# Substitutions in a minibinder against YgiN

A lone tryptophan sits at the binding site on the bacterial quinol monooxygenase YgiN, in a helical stretch beside the protein's arginine-rich last strand.

Target sequence: MGEVTLSGLLVCRSDEEVAAVEAHLRAHIELTRAEPGCLSFDVVRTEDPWVWRVDERFDGPAAFAAHQQRVAAGEWGAATKTVERRYSVRGL

Starting binder: SEKERKEVFKLAKEENPTYLKTKKVEVDGKIYNVYLFKDENGELMLIVNMKGEEIIKKIIEYIMQ

Co-folded model of the target and the binder:
Amino acid sequence: MGEVTLSGLLVCRSDEEVAAVEAHLRAHIELTRAEPGCLSFDVVRTEDPWVWRVDERFDGPAAFAAHQQRVAAGEWGAATKTVERRYSVRGL
Amino acid sequence: SEKERKEVFKLAKEENPTYLKTKKVEVDGKIYNVYLFKDENGELMLIVNMKGEEIIKKIIEYIMQ
């Protein structure tokens, strides 16, 4: 009913996947933080250079769904399509 | 897989949730195991491993219908 949160990991399995994340991450963060209903959006590299931690908060399921739809249509989604995600989602 | 299940439950344990069930969801010919829990507030929590960000939207649509 309230906030939707997602947390988890982006787990790369090759230098090519790492390069794709590095090349597109800044723009992805900036665009996401500008979305209506995005309360917070953080993607931070861990001690493992192939792994990033993802923490997202949206003000409701509609904002979360709109975010996912924009990602699917954009450069971030295309460039990182093969990257493994280990996600936990609450608030749905 | 057993490895995926162990990783999922390790991640879930941080929040001390109650396990409900695992649903298999097919998206684009691939089957995903969606682990469903109740968190400490009684709210639904799901955990899934996947490739491609767009898959999460389809999984959520399936689960929430």

That tryptophan is target W76, and the strand runs from E84 to R90. The binder's third strand pairs with it through backbone hydrogen bonds, while the binder's second helix lies against target F64, Q68 and V71.

Nothing here is measured in a lab: structures and outcomes alike are computed. Each trial makes one or more substitutions in the template, the best binder so far, and is judged against it.

## Trial 1: I56F

Binder I56, in the second helix, rests against target Q68. Predicted engagement of the target by the I56F variant intensifies greatly. The phenylalanine reaches target L6, F64, Y87 and V89, and binder E53 gains a hydrogen bond to target W76. The larger ring probably fills a hydrophobic pocket that isoleucine cannot span. This variant becomes the template.

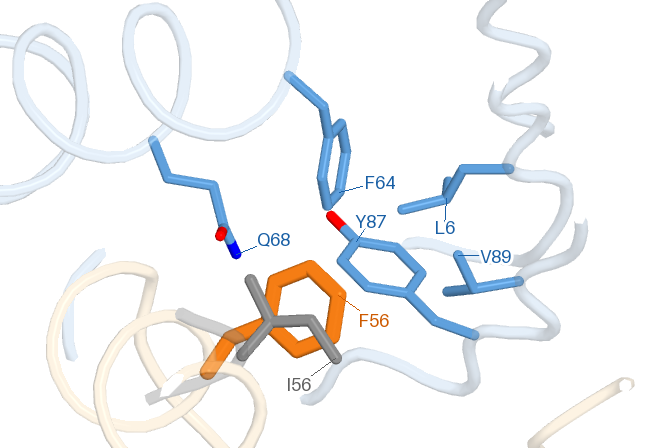
I56F, with the old side chain in gray, the new one in orange, and target L6, F64, Q68, Y87 and V89 in blue. Throughout, dashed lines are the polar contacts of just the one model drawn; only those that persist from model to model count as bonds in the text.

## Trial 2: I60S

One helical turn along, binder I60 touches target Q68 and L92. The predicted effect of I60S on binding is severely detrimental. The variant cannot be placed reliably, so its contacts are unknown. Small, polar serine presumably removes nonpolar surface that helps seat the helix.

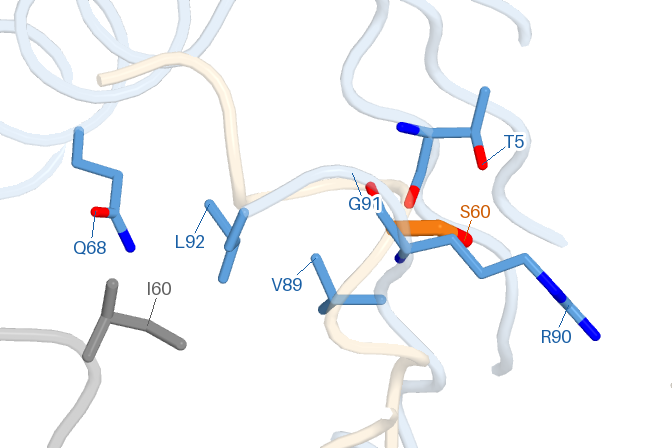
I60S, laid onto the template's pose, near target Q68, V89 and L92.

## Trial 3: K57L

Binder K57, also in the second helix, lies against target Q68, Q69 and A72. The model says K57L leaves the interface intact. Leucine meets the same residues, suggesting that this position needs no positive charge. The template keeps K57.

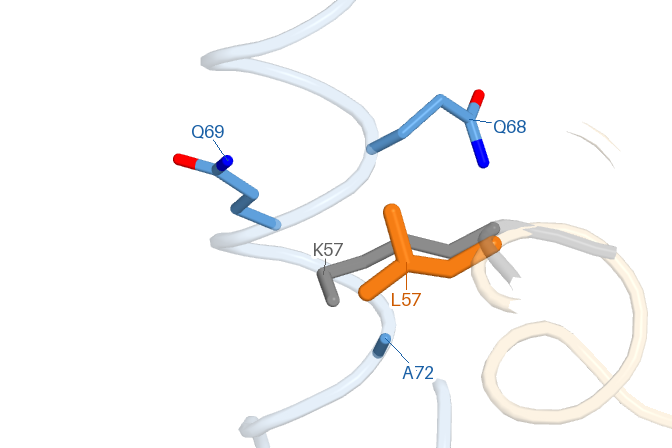
K57L beside target Q68, Q69 and A72.

## Trial 4: K51H+F56Q

Binder K51 ends the third strand, touching target T82, V83 and E84 near the similarly charged R13, while binder F56 occupies the pocket. The expected consequence of K51H+F56Q is greatly weakened binding. No trustworthy bound arrangement emerges. A polar amide in the hydrophobic pocket is the likelier cause, though neither substitution is tested alone.

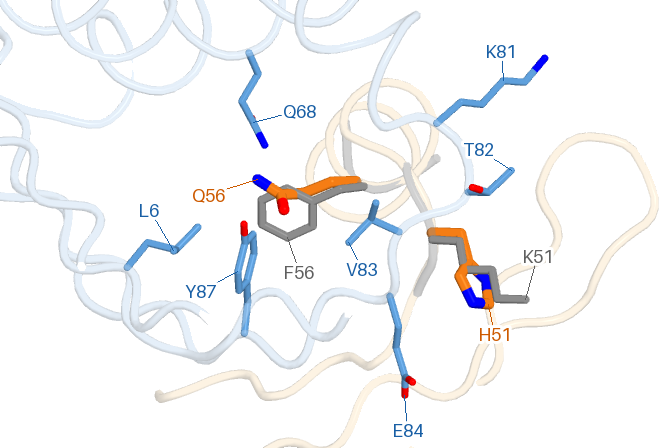
K51H+F56Q with target L6, Q68, Y87 and K81 through E84.

## Trial 5: M45V+N49H

On the binder's third strand, M45 touches target R90 and N49 touches target R86. Modelled engagement by the M45V+N49H variant intensifies. Each new residue keeps the same partner, and binder E43 gains a hydrogen bond to the backbone of target G91. Valine's preference for strands may help, as may histidine's flat face against arginine, but the credit cannot be divided. Both substitutions enter the template.

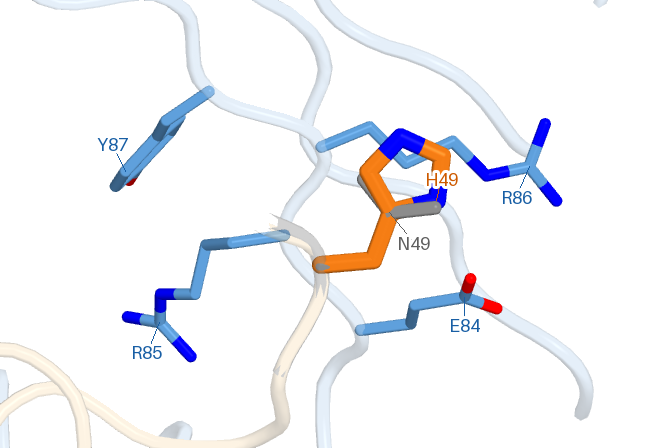
N49H beside target E84, R85, R86 and Y87.

## Trial 6: K51V

Binder K51 contacts target T82, V83 and E84, with its charge close to target R13. The computed effect of K51V on binding is detrimental. Valine keeps target T82 and E84 but misses V83, and binder I60 shifts from target Q68 and L92 to F64. Any relief of repulsion seems outweighed by the poor fit of a branched, nonpolar group in this largely polar spot.

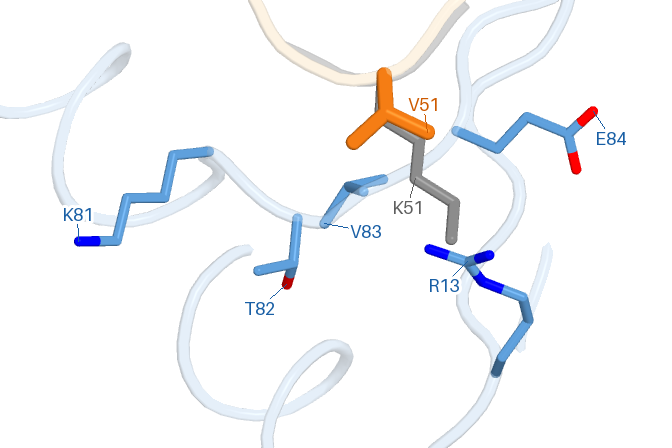
K51V with target R13 and K81 through E84.

## Trial 7: H49W+M50D

Binder H49 leans on target R86, and binder M50 meets target R85 through both backbone and side chain. The model says H49W+M50D weakens the interface sharply. Tryptophan keeps target R86 and hydrogen-bonds to E84, aspartate retains only the backbone bond, and binder K51 loses its packing. Aspartate, charged and a poor strand former, may unsettle the strand's end, though the bulky tryptophan could too.

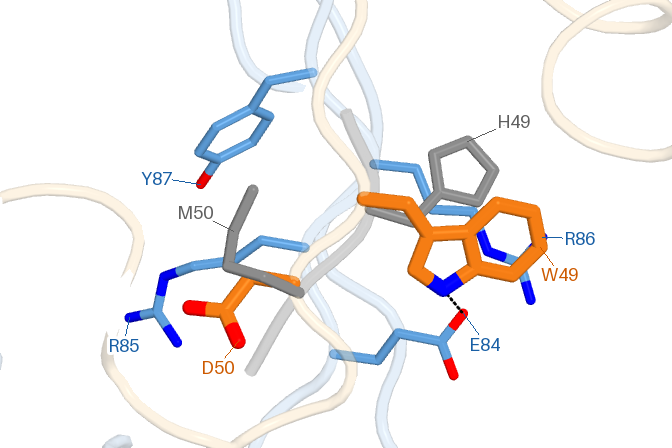
H49W+M50D along target E84 through Y87.

## Trial 8: E53K+K57Q

Binder E53, early in the second helix, forms a salt bridge with target R85, hydrogen-bonds to W76 and touches V71 and G77. Binder K57 touches target Q68 and A72. The predicted consequence of E53K+K57Q is much weaker binding. The new lysine hydrogen-bonds to target Q68 but loses the salt bridge and the W76 bond, while glutamine keeps its predecessor's partners and adds target Q69. Positive charge facing an arginine is the probable problem.

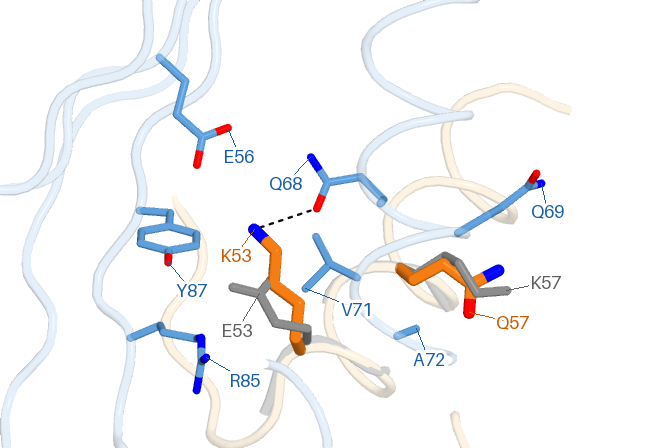
E53K+K57Q among target Q68, Q69, V71, A72 and R85.

## Trial 9: V48M

Binder V48, midway along the third strand, pairs its backbone with target Y87. Predicted engagement by the V48M variant persists essentially unchanged. Methionine makes the same backbone bond, which probably depends little on the side chain. Binder E43 loses its bond to target G91 at no evident cost. The substitution is not adopted from this trial.

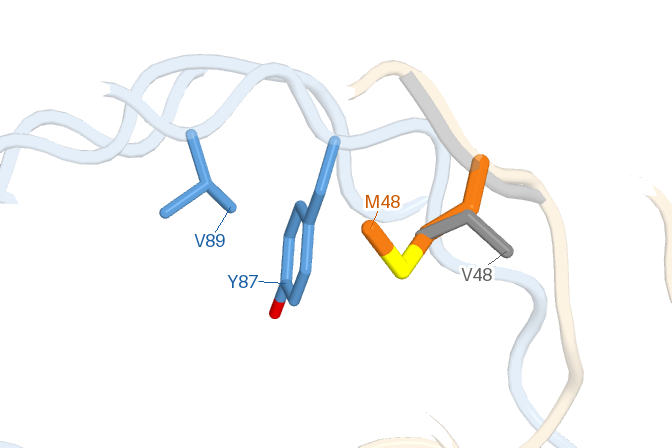
V48M beside target Y87 and V89.

## Trial 10: K51S

Binder K51 lies along target T82, V83 and E84. The modelled effect of K51S on binding is neutral. Serine touches only target T82 but hydrogen-bonds to its backbone. Set beside K51V, this suggests that a small polar residue can make up for lost packing in a way valine cannot. The template keeps lysine.

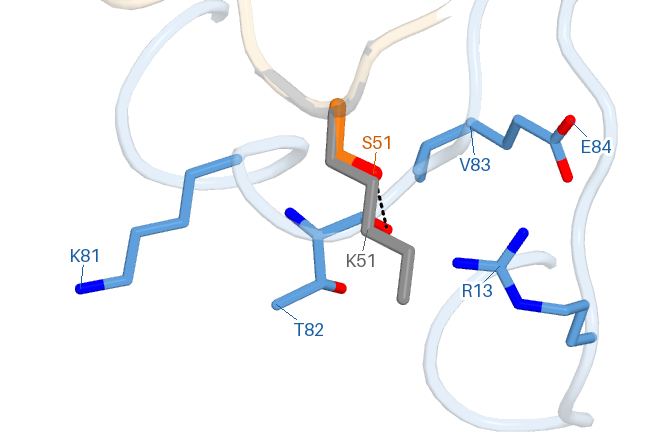
K51S with target R13 and K81 through E84.

## Trial 11: I60R

Binder I60 sits against target Q68 and L92. The model says I60R greatly weakens the interface. Arginine touches target P61 instead, and binder E53 loses its hydrogen bond to target W76. Together with I60S, this suggests a need for nonpolar packing that neither a small polar residue nor a long charged one supplies.

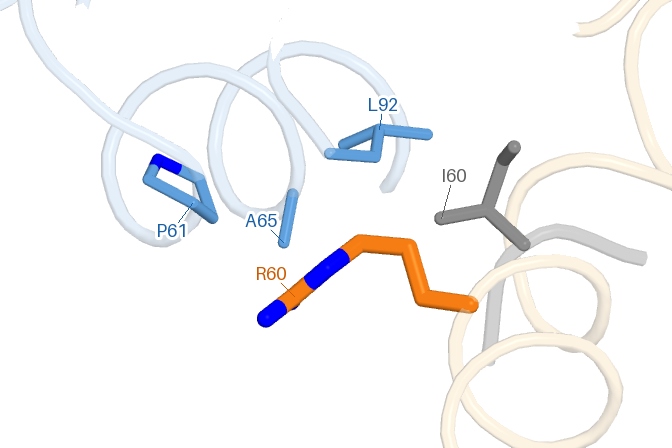
I60R, with the old binder laid onto the new pose, near target P61, A65 and L92.

## Trial 12: M50Q+K57N

Binder M50 pairs with and rests on target R85, while binder K57 contacts target Q68 and A72. The expected consequence of M50Q+K57N is severely weakened binding. Glutamine keeps only the backbone bond, and asparagine adds a hydrogen bond to the backbone of target Q69. Binder F56 loses target V89, and binder I60 loses target Q68 and L92. Polarity at position 50 or asparagine's poor fit in helices could be responsible.

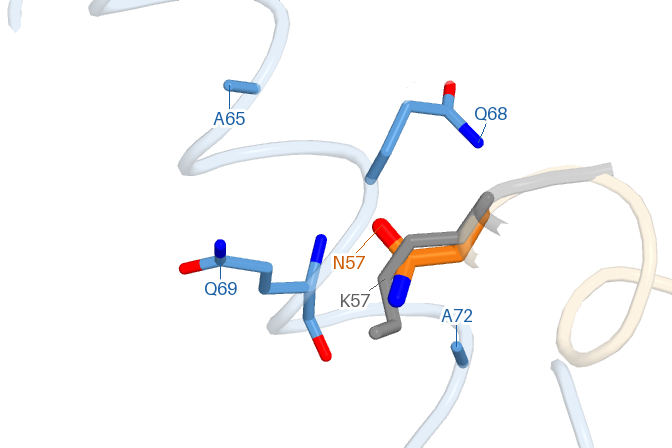
K57N beside target A65, Q68, Q69 and A72.

## Trial 13: H49Y+M50P

Binder H49 touches target R86, next to the backbone bond between binder M50 and target R85. Computed engagement by the H49Y+M50P variant wanes drastically. The prediction yields no dependable placement. Proline lacks an amide hydrogen and distorts strands, so it probably disrupts the pairing, although tyrosine's part is not isolated.

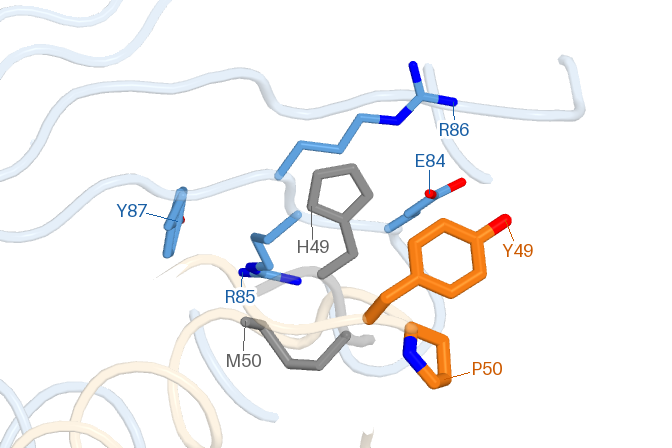
H49Y+M50P, laid onto the template's pose, along target E84 through Y87.

## Trial 14: E43D+E53K

Binder E43, in the third strand, hydrogen-bonds to the backbone of target G91, and binder E53 engages target R85 and W76. The predicted effect of E43D+E53K on binding is detrimental. Aspartate finds no lasting partner, and lysine again trades the salt bridge and W76 bond for a bond to target Q68. Since the G91 bond appears dispensable in trial 9, charge reversal is the likelier cause.

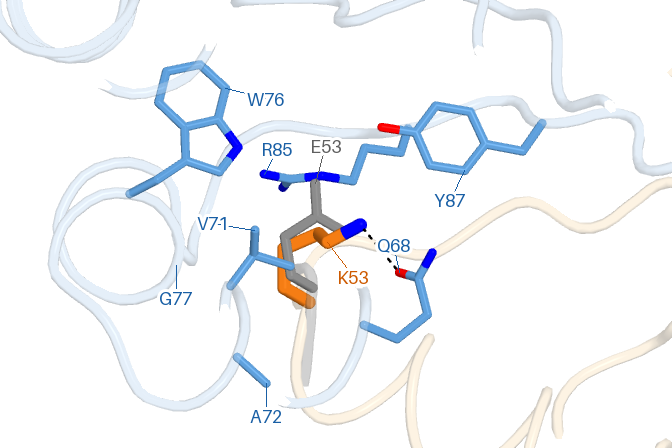
E53K among target Q68, V71, W76, G77 and R85.

## Trial 15: G52Q+E54Y

Binder G52, in the loop between strand and helix, makes backbone hydrogen bonds with target K81 and V83. Binder E54 only grazes target A72. The model says G52Q+E54Y leaves the interface about as strong as before. Glutamine rests against target K81 without those bonds, and tyrosine stays peripheral. Binder E53 loses target W76, but a new backbone hydrogen bond from binder K51 to target R85 may offset the losses. Neither substitution is kept.

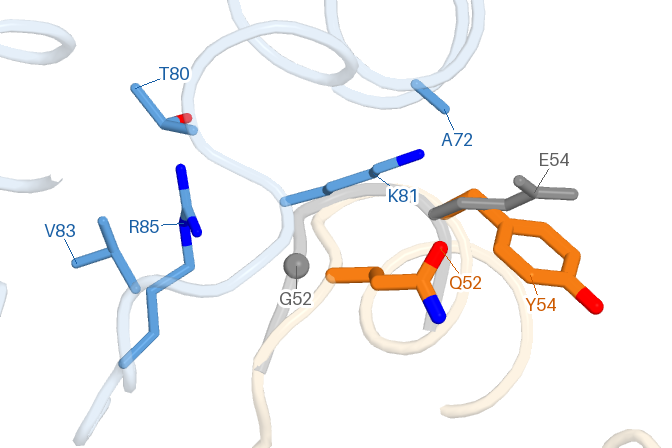
G52Q+E54Y near target A72, T80, K81, V83 and R85.

## Trial 16: V48M+M50V

Binder V48 and M50 pair with target Y87 and R85 respectively, and the methionine side chain also touches R85. The computed consequence of V48M+M50V is preserved binding. The backbone bonds survive, while that side-chain contact and the salt bridge from binder E15 to target R90 disappear. Strand pairing seems to matter more than either. The template stays as it is.

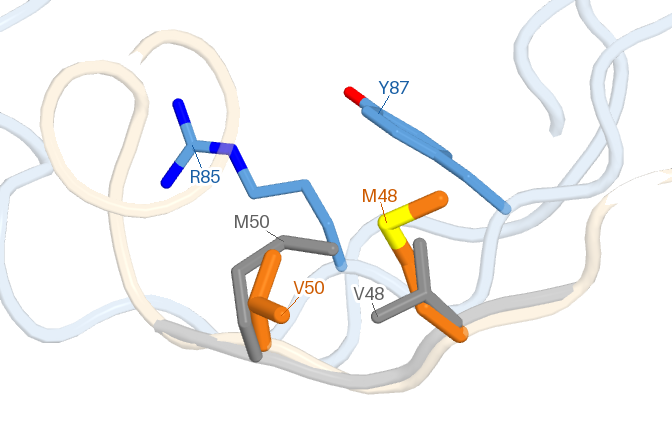
V48M+M50V beside target R85 and Y87.

## Trial 17: M50V+E53D

Binder M50 and E53 both contact target R85, the glutamate also bonding to target W76. Predicted engagement by the M50V+E53D variant holds about level. Valine maintains the backbone bond, and aspartate keeps both the salt bridge and the W76 bond. In light of the E53K variants, negative charge appears more important here than length. The pair is not carried forward.

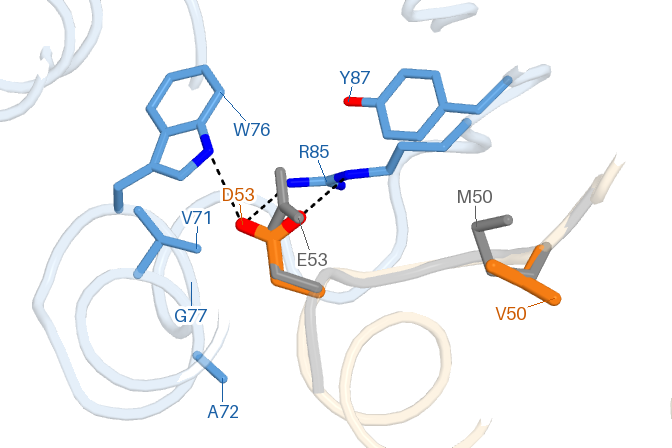
M50V+E53D among target V71, A72, W76, G77, R85 and Y87.

## Trial 18: M50V

Binder M50 meets target R85 with backbone and side chain. The expected effect of M50V alone on binding is neutral, and the template keeps methionine. Valine retains only the backbone bond, just as aspartate and glutamine do, so lost R85 packing cannot by itself explain trials 7 and 12. The position may simply prefer a nonpolar residue suited to a strand.

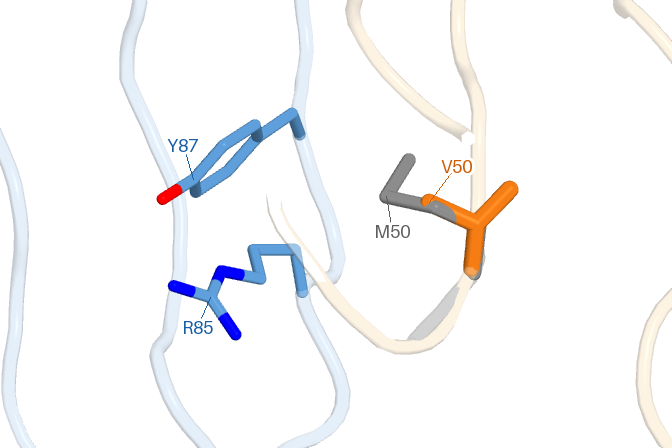
M50V beside target R85 and Y87.

## Trial 19: P17L+V48M

Binder P17 lies in a loop with no consistent target contact, and binder V48 pairs with target Y87. The model says P17L+V48M strengthens the interface. Leucine merely brushes target R90, and methionine keeps the backbone bond. Because V48M alone is neutral on the same template, the gain points to P17L, by itself or in concert with methionine. The contacts do not explain it. Both substitutions enter the template.

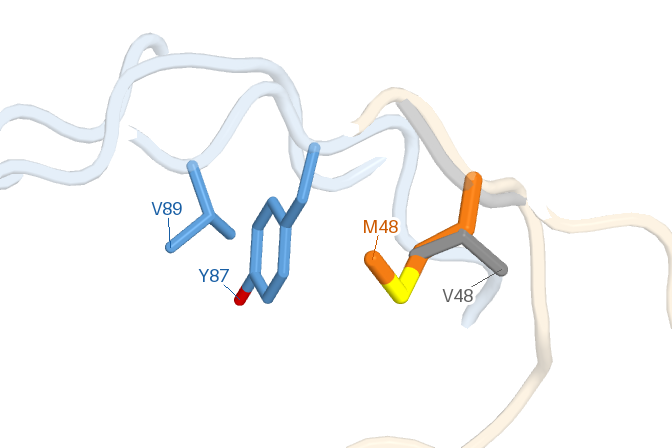
V48M with target Y87 and V89.

## The design with P17L+M45V+V48M+N49H+I56F

The trial 19 variant ranks best overall, with a confidently modelled interface and far better predicted binding than the start.

Final binder: SEKERKEVFKLAKEENLTYLKTKKVEVDGKIYNVYLFKDENGELVLIMHMKGEEIFKKIIEYIMQ

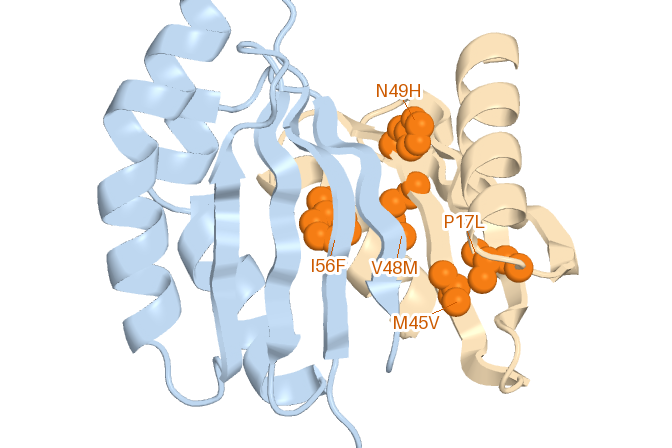
The whole final complex, with the target in pale blue, the binder in pale orange and side chains that differ from the start as orange spheres.

## What YgiN wants from a binder

The predictions favor a binder strand whose positions 46, 48 and 50 pair with the backbone of target V89, Y87 and R85. Valine or methionine serves at both 48 and 50. Binder V45 and H49, against target R90 and R86, are favored as a pair, as is L17 alongside M48.

On the binder's helix, they favor phenylalanine at 56, filling the pocket of target L6, F64, Y87 and V89, and a hydrophobic residue such as isoleucine at 60. Position 53 does best with an acid, either glutamate or aspartate, facing target R85 and W76. There is more freedom at binder 51, which takes lysine or serine, at 57, which takes lysine or leucine, and at 52 and 54, which tolerate a joint change.

The predictions argue against serine or arginine at binder 60 and valine at 51. With less certainty, because these appear only in paired substitutions, they also disfavor glutamine at 56, a positive charge at 53, and aspartate, glutamine or proline at 50.